# Designing an antibody Fv against a thiamine-binding domain protein

The starting design is an antibody Fv modelled against a thiamine-binding protein domain-containing protein from candidate division MSBL1. Nothing here is measured in a lab: structures and outcomes alike are computed.

Target: MAIVEITILPVGTHSTSLSKYVVKALKELEKTDINYELTSMGTILEGDLEEVLEIAKKMHESVFDEDISRVVTKIEIDDRRDKTSKIKEKKKSVEEKLERK

Starting design: VH: EVQLVESGPALVKPTQTLTLTCSFSGFSLSTSLIFLSWIRQPPGKALEWLALIVMFGDDSYITYSSSLKTRLTISKDTSKSQVVLTMTNMDPVDTATYYCARVVFDYGLLTFLVDLWGRGTLVTVSS VL: QPVLTQPPSASGTPGQRVTISCSGSSSNNDFDGVSWYQQVPGTAPKLLIYGANERPSGVPDRFSGSKSATSASLAISGLQSEDEADYYCAAWDDSSDSPFVFGGGTKLTVL

Computed backbone of the complex, before any changes:
């Protein structure tokens, strides 16, 4: 089991509306059953490391469009094999924003 | 330690161009998006947002207040850790304290907030 | 242009609880993202509350925030004389031509 923090940094030449691109990435995350928590610094995922990294790649790739040609994604992995870790869900207001789109 | 320091003239005549510099230290342009904003406050009045610059390394993106956008220009010098605001055609109503501020994006709330303010610099526009 | 409306003034005596409201008409302002700034006279503002109810490190727990669908509120309990300042709410509204919006400010007097 791994706990992985993902921070997506769209580095575009056009829009400063960071929320638009972060929502694209979160929609990829919502297609999965992975446990996650949204934080002020990014998104924390909990699960099998290979599965989590595949989701992270899809989130990163989802950000690119005609207006964004550079994305920097920071990934921090805490791979703990001596006990099981769980994360709390903090999701109400962000999920409401995601569902309205 | 993170710091923001504004510098520029204390007095400007009407019609002249104002140039203000924000010097910043204590954070890295190479590992994160850096958001700096210019905000002003006329004496005894409310805060007014002027512009935002988003920087990552040598890349930058700028948003201006719609009411002032024809008068405002931001440039940067990342080698000196500076952002420069230029405001043309100054008028006595532009007398204010001008702040440089760090803005952060909160990924949980999907929004921006100001987490650090410079000390501000008073600019008086007097005929 | 979105508007955040605050009462122009508020007052209380030491030890009391005071609240300051922030209401708005922005279509993209759900008040979850409201931040509050304290400005002591003659100084720069400083961040007091973000995300409607979160305190940065170093802000005393007697400062708290709350929200509803149409407004946000800053509360100061155990009022102290050093709390005398101007208080501003702010929000980012992606739907606006000038997306970073400040309230008009509230001058708090400690009697």
């Amino acid at each position: 089991m791994a706990i992985v923090e993902i921070t997506i940094l769209p580095v575009g030449t056009h829009s400063t509306s960071l929320s638009k691109y972060v929502v694209k990435a979160l929609k990829e995350l919502e297609k999965t059953d992975i446990n996650y928590e949204l934080t002020s610094m990014g998104t924390i995922l909990e699960g099998d490391l290979e599965e989590v990294l595949e989701i992270a790649k899809k989130m990163h790739e989802s950000v690119f469009d005609e207006d964004i040609s550079r994305v920097v994604t920071k990934i921090e992995i805490d791979d703990r094999r001596d006990k099981t870790s769980k994360i709390k869900e903090k999701k109400k207001s962000v999920e409401e924003k995601l569902e309205r789109k | 330690e993170v710091q923001l320091v504004e510098s520029g003239p204390a007095l400007v005549k009407p019609t002249q161009t104002l140039t203000l510099t924000c010097s910043f230290s204590g954070f890295s342009l190479s590992t994160s998006l850096i958001f700096l904003s210019w905000i002003r406050q006329p004496p005894g009045k409310a805060l007014e947002w002027l512009a935002l610059i988003v920087m990552f390394g040598d890349d930058s993106y700028i948003t201006y207040s719609s009411s002032l956008k024809t008068r405002l220009t931001i440039s940067k010098d990342t080698s000196k850790s500076q952002v420069v605001l230029t405001m043309t055609n100054m008028d006595p109503v532009d007398t204010a304290t001008y702040y440089c501020a760090r803005v952060v994006f909160d990924y949980g709330l999907l929004t921006f907030l100001v987490d650090l303010w410079g000390r501000g610099t008073l600019v008086t526009v007097s005929s | 242009q979105p508007v955040l409306t605050q009462p122009p003034s508020a007052s209380g005596t030491p030890g009391q609880r005071v609240t300051i409201s922030c209401s708005g008409s922005s279509s993209n302002n759900d008040f979850d993202g409201v931040s509050w700034y304290q400005q002591v006279p003659g100084t720069a503002p400083k961040l007091l509350i973000y995300g409607a109810n979160e305190r940065p490190s170093g802000v005393p727990d007697r400062f708290s925030g709350s929200k509803s669908a149409t407004s946000a509120s800053l509360a100061i309990s155990g009022l102290q004389s050093e709390d005398e300042a101007d208080y501003y709410c702010a929000a980012w509204d992606d739907s606006s031509d000038s997306p970073f919006v400040f309230g008009g400010g509230t001058k708090l007097t400690v009697l």

Numbering is sequential along each chain. Heavy-chain CDR-H3 lies between a target helix and neighbouring strands, with F105 against helical L18, S19 and V22, and Y107 and G108 hydrogen-bonded to the target backbone. CDR-H2 covers target V11 to T13, and its D59 forms a salt bridge with target R70. Light-chain D94 hydrogen-bonds to target S19.

Each variant is compared with the template, the best design so far.

## Heavy-chain V54->Q and G108->A

Problem: Should I expect V54->Q with G108->A to boost binding?

Solution: Yes, a boost is predicted, and this variant becomes the template. In CDR-H2, V54 has no lasting target contact, whereas the longer, polar glutamine meets target V11 and hydrogen-bonds to the backbone of P10 and G12. A108 keeps glycine's backbone bond to target T39. The new bonds plausibly explain the gain, though neither mutation is tested alone.

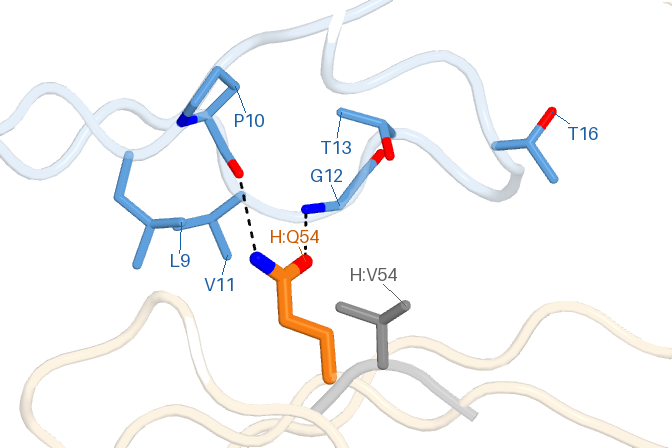
Heavy-chain V54->Q near target P10, V11 and G12, with the old side chain gray, the new one orange and target residues blue. The close-ups each come from a single predicted structure, whose polar contacts are dashed; a bond that most other predictions lack is treated as absent in the text.

## Heavy-chain F105->K and light-chain P99->T

Problem: Does the F105->K, P99->T variant represent an improvement in binding?

Solution: No, a large regression is predicted, and the variant cannot be placed reliably. In the template, F105 rests against the target helix and P99, in CDR-L3, touches target T16. A charged lysine probably suits greasy target L18 and V22 poorly.

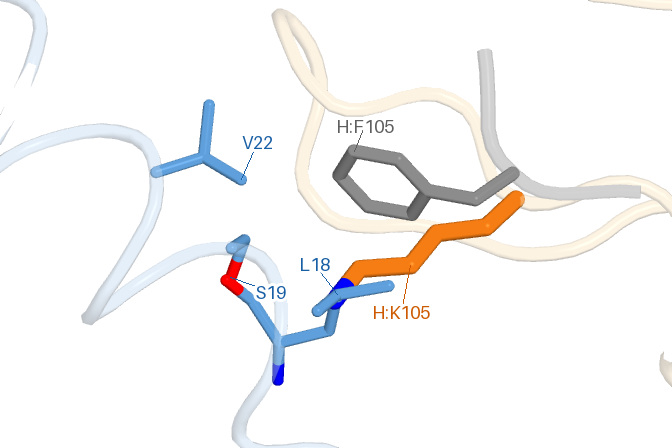
Heavy-chain F105->K, overlaid on the template's pose, near target L18, S19 and V22.

## Heavy-chain F105->Y and Y107->P

Problem: Please excuse the basic question, but what do F105->Y and Y107->P do to affinity?

Solution: They sharply reduce predicted affinity. Y105 keeps the helix contacts and adds a hydrogen bond to target S19. Proline, however, touches only target S40, losing tyrosine's broad contacts and its bonds to the I8 and S40 backbone. Heavy-chain A108 also loses its backbone bond. Proline lacks a backbone NH, making it the likelier cause.

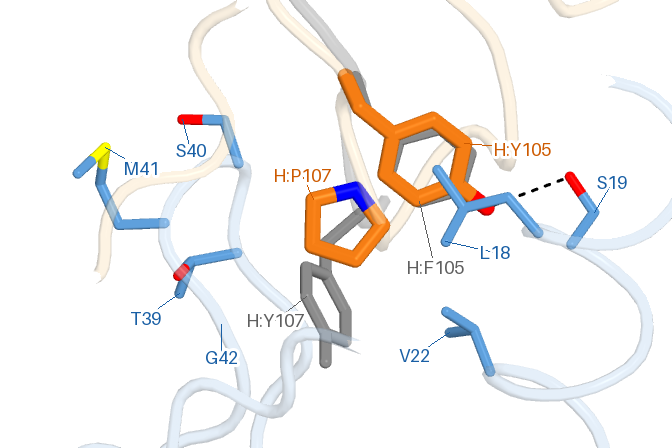
Heavy-chain Y107->P and F105->Y near target S19, V22 and S40.

## Heavy-chain T31->A, F35->L and Y107->R

Problem: Say we engineered in T31->A, F35->L and Y107->R. Gain, loss, or no real change in binding?

Solution: A large predicted loss. In CDR-H1, A31 gains a backbone bond to target K74, but the smaller L35 no longer reaches target L18. R107 keeps the target S40 backbone bond and bonds to Y21, giving up T7, I8, M41 and G42. Those lost contacts may outweigh the new bonds.

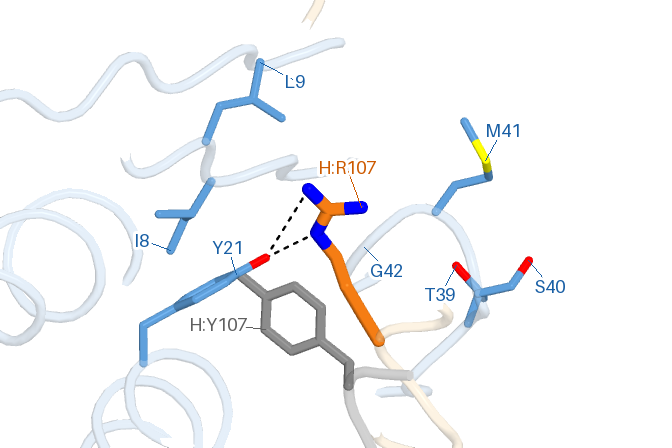
Heavy-chain Y107->R near target I8, Y21 and S40.

## Heavy-chain S32->E, F105->D and Y107->Q

Problem: Should I expect S32->E, F105->D and Y107->Q to boost binding?

Solution: No, expect a steep decline. Position 32 only grazes the target, at L9 before and K74 after. D105 hydrogen-bonds to target S19 but abandons V22, leaving a charge beside L18. Q107 holds target V22 and the S40 backbone but loses I8. Shrinking both aromatic residues probably leaves too little surface buried.

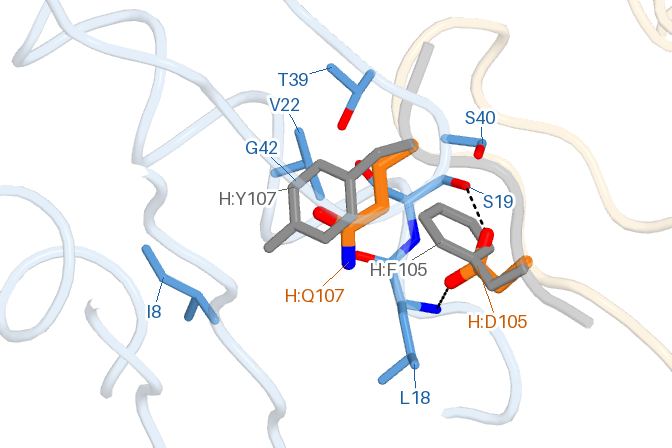
Heavy-chain Y107->Q and F105->D near target L18, S19, V22 and S40.

## Heavy-chain Q54->L and F105->E

Problem: Does the Q54->L, F105->E variant improve binding?

Solution: No, the prediction is a large regression, with no dependable binding position. Leucine's side chain cannot make glutamine's bonds to target P10 and G12, and glutamate brings charge to the hydrophobic helix face. Either could be responsible.

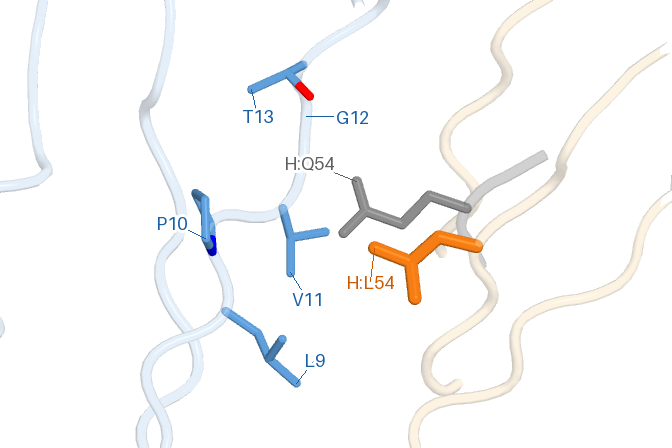
Heavy-chain Q54->L near target P10, V11 and G12.

## Heavy-chain F105->T and F112->W

Problem: What do F105->T and F112->W do to affinity?

Solution: They greatly reduce it in the prediction. T105 keeps target L18 but loses S19 and V22. In the same loop, W112 only brushes target L18, which F112 rests against. The binder shifts and heavy-chain F35 leaves that leucine too, suggesting that the aromatic cluster around it needs a close fit.

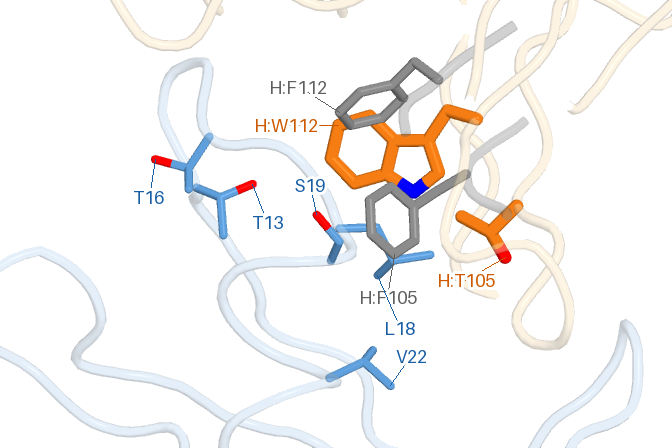
Heavy-chain F105->T and F112->W near target L18, S19 and V22.

## Heavy-chain S32->A, F35->M and Y107->R

Problem: Say we introduced S32->A, F35->M and Y107->R. Gain, loss, or no real change?

Solution: A large predicted loss, with the binder's placement uncertain. S32 only skims target L9 in the template, so the likelier costs are losing the F35 ring from target L18 and putting a long, charged arginine beside the strands.

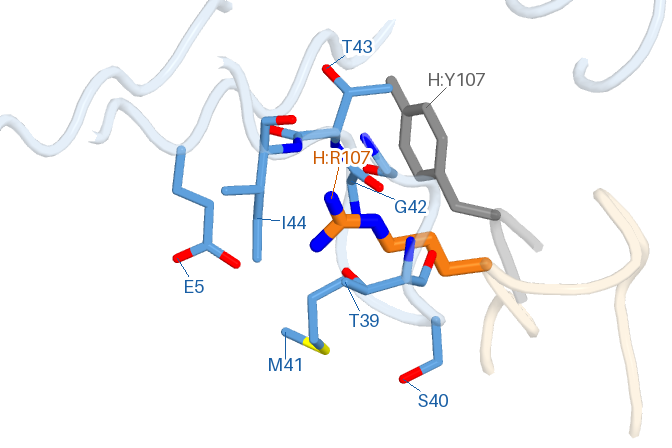
Heavy-chain Y107->R, overlaid on the template's pose, near target S40, M41 and G42.

## Heavy-chain F112->Y and light-chain D93->E

Problem: Should I expect F112->Y with D93->E to boost binding?

Solution: No, expect essentially no change, so the template stays. Tyrosine preserves the ring against target L18 and adds a hydrogen bond to the T16 backbone, without evident benefit. Neither acid at light-chain 93 holds a target contact.

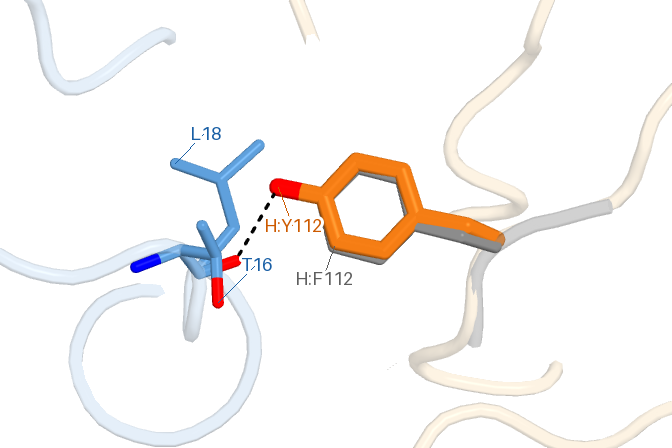
Heavy-chain F112->Y near target T16 and L18.

## Heavy-chain F105->S and L110->Y

Problem: Does the F105->S, L110->Y variant represent an improvement in binding?

Solution: No, a regression is predicted. Small S105 scarcely reaches target L18 and S40. Further along CDR-H3, Y110 keeps target V22 and trades V23 for S19 and L38. The added ring apparently cannot make up for the missing one.

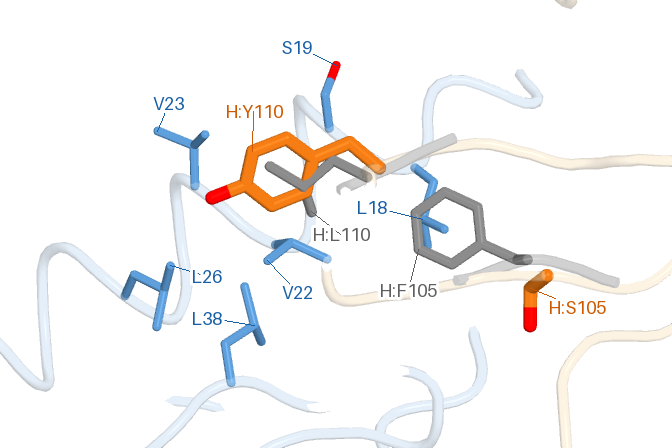
Heavy-chain L110->Y and F105->S near target L18, V22 and L38.

## Heavy-chain L33->I, Q54->E and A108->D

Problem: What do L33->I, Q54->E and A108->D do to affinity?

Solution: They reduce predicted affinity. In CDR-H1, I33 exchanges target T7 and M41 for L9 and V11. E54 retains the target G12 bond but loses P10 and V11, perhaps because a carboxylate cannot donate hydrogen bonds as an amide does. D108 keeps its backbone bond but sets a charge against hydrophobic target L38, another possible cost.

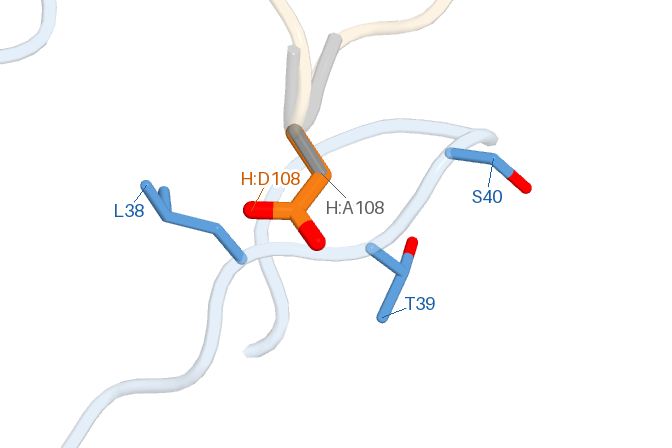
Heavy-chain A108->D near target L38, T39 and S40.

## Heavy-chain Y61->Q and Y107->W

Problem: Say we engineered in Y61->Q and Y107->W. Gain, loss, or no real change?

Solution: A predicted loss. In CDR-H2, Q61 gives up target V11 and R70 for T13 and H14. Bulky W107 keeps much of tyrosine's footprint but swaps the target I8 backbone bond for one to T43. Heavy-chain Q54 also loses its hold on the target loop, which may contribute.

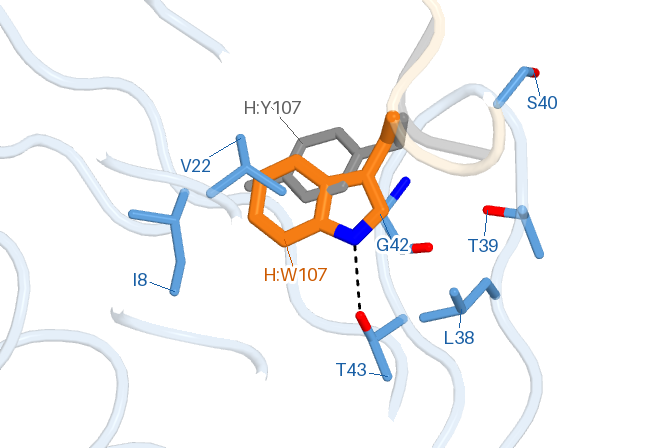
Heavy-chain Y107->W near target I8, S40 and T43.

## Light-chain N53->M and D94->Y

Problem: Should I expect N53->M with D94->Y to boost binding?

Solution: No, expect about the same binding, and neither mutation is kept. Position 53, in CDR-L2, makes no regular contact either way. D94 only grazes target T16 and S19 in the template, so little seems lost when tyrosine fails to engage them.

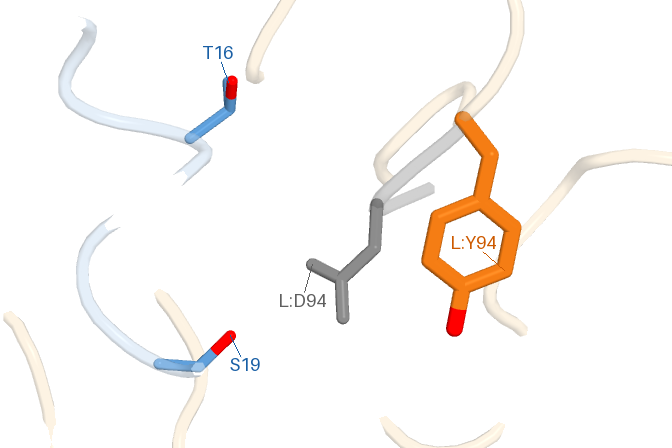
Light-chain D94->Y near target T16 and S19.

## Heavy-chain Q54->I and Y107->Q

Problem: Does the Q54->I, Y107->Q variant improve binding?

Solution: No, a large regression is predicted, and no trustworthy arrangement emerges. Isoleucine removes the amide that bonds to target P10 and G12, while glutamine replaces the ring beside the strands. Their separate effects cannot be told apart here.

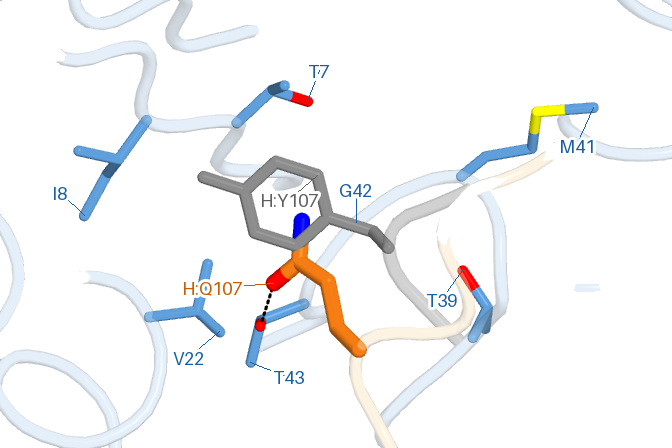
Heavy-chain Y107->Q near target T7, I8 and M41.

## Heavy-chain F56->L and light-chain P99->D

Problem: What do F56->L and P99->D do to affinity?

Solution: They leave predicted affinity about the same, and the template stands. In CDR-H2, leucine keeps phenylalanine's contacts with target L9 and V72 and adds V11, so a ring seems unnecessary there. D99 lets go of target T16 at no apparent cost.

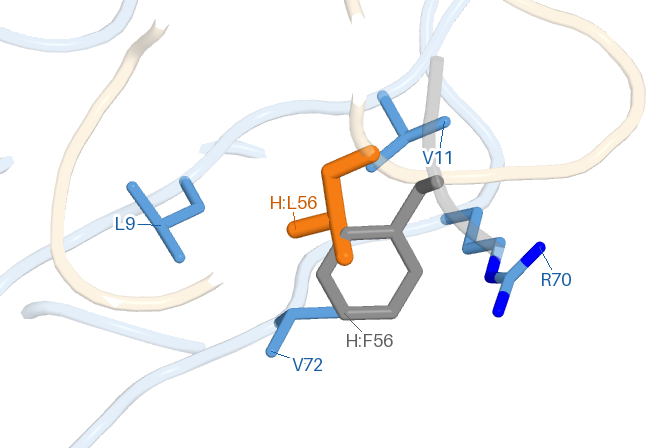
Heavy-chain F56->L near target L9, V11 and V72.

## Heavy-chain Y107->R, light-chain D93->A and P99->I

Problem: Say we introduced Y107->R, D93->A and P99->I. Gain, loss, or no real change?

Solution: A large predicted loss. R107 keeps the bonds to target I8 and S40 but loses T7 and V22, and heavy-chain A108 loses its bond to target T39. Light-chain A93 just reaches target T16 as I99 leaves it. Arginine is the likeliest cause, since other mutations at those light-chain positions are tolerated.

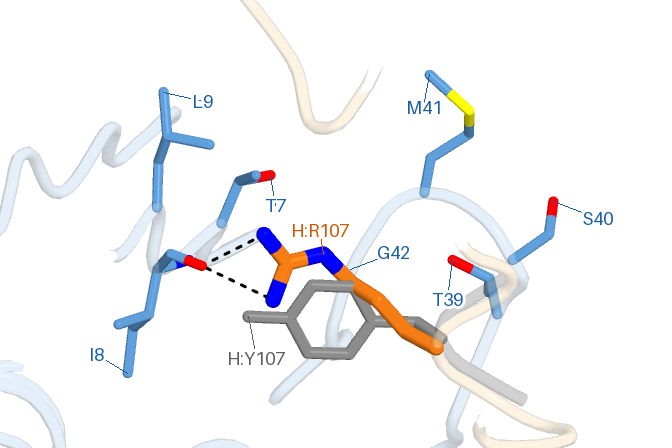
Heavy-chain Y107->R near target I8, T39 and S40.

## Heavy-chain L33->V and Y107->Q, light-chain S96->R

Problem: Should I expect L33->V, Y107->Q and S96->R to boost binding?

Solution: Yes, a boost is predicted, and this variant becomes the template. V33 moves from target T7 and M41 to hydrophobic L9 and V72, while heavy-chain S32 gains a bond to target K74 and F35 reaches L9. Q107 keeps all of tyrosine's contacts except target V22, including the I8 and S40 bonds. Light-chain R96 loses serine's faint touch on target T16.

Earlier Q107 variants also replace heavy-chain F105 or Q54, so glutamine may work only with those intact, or with V33. No single mutation can take the credit.

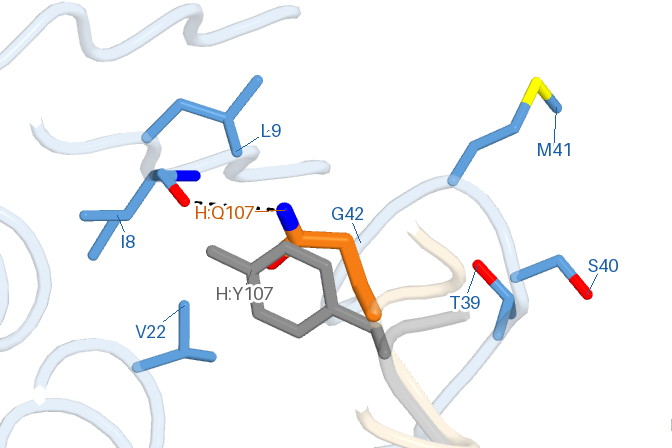
Heavy-chain Y107->Q near target I8, S40, M41 and G42.

## The resulting design

The best design carries heavy-chain L33->V, V54->Q, Y107->Q and G108->A, plus light-chain S96->R. Its interface is confidently modelled, and its predicted binding is far better than the starting design's.

Sequence: VH: EVQLVESGPALVKPTQTLTLTCSFSGFSLSTSVIFLSWIRQPPGKALEWLALIQMFGDDSYITYSSSLKTRLTISKDTSKSQVVLTMTNMDPVDTATYYCARVVFDQALLTFLVDLWGRGTLVTVSS VL: QPVLTQPPSASGTPGQRVTISCSGSSSNNDFDGVSWYQQVPGTAPKLLIYGANERPSGVPDRFSGSKSATSASLAISGLQSEDEADYYCAAWDDSRDSPFVFGGGTKLTVL

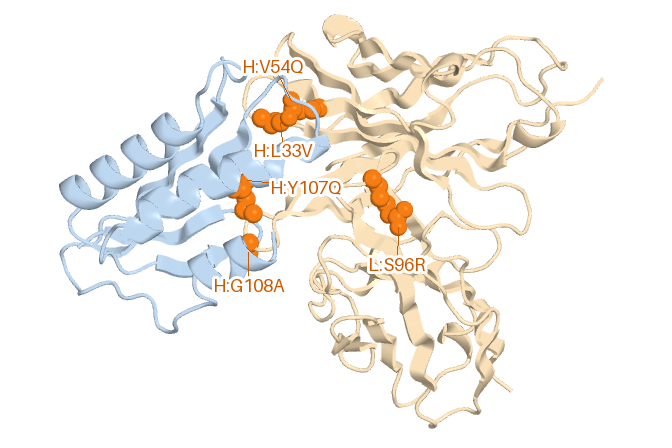
The final complex, with the target pale blue, the binder pale orange and side chains that differ from the start as orange spheres.

## What this target wants

With the caution that mutations always come in groups, the predictions favor aromatic cover for target L18 and the surrounding helix, from heavy-chain F105, F35 and phenylalanine or tyrosine at 112. Target L9 and V72 suit hydrophobic side chains, such as heavy-chain V33 and phenylalanine or leucine at 56.

Elsewhere they favor neutral residues that bond to the target backbone: heavy-chain Q54 to P10 and G12, tyrosine or, in a suitable setting, glutamine at 107 to I8 and S40, and a small residue at 108 to T39. Heavy-chain D59 pairs with target R70 in both the starting and final designs, though it is never varied. The light-chain positions tested appear comparatively tolerant.

The predictions advise against charged or small residues at heavy-chain 105, proline, arginine or tryptophan at 107, and giving up the amide at 54.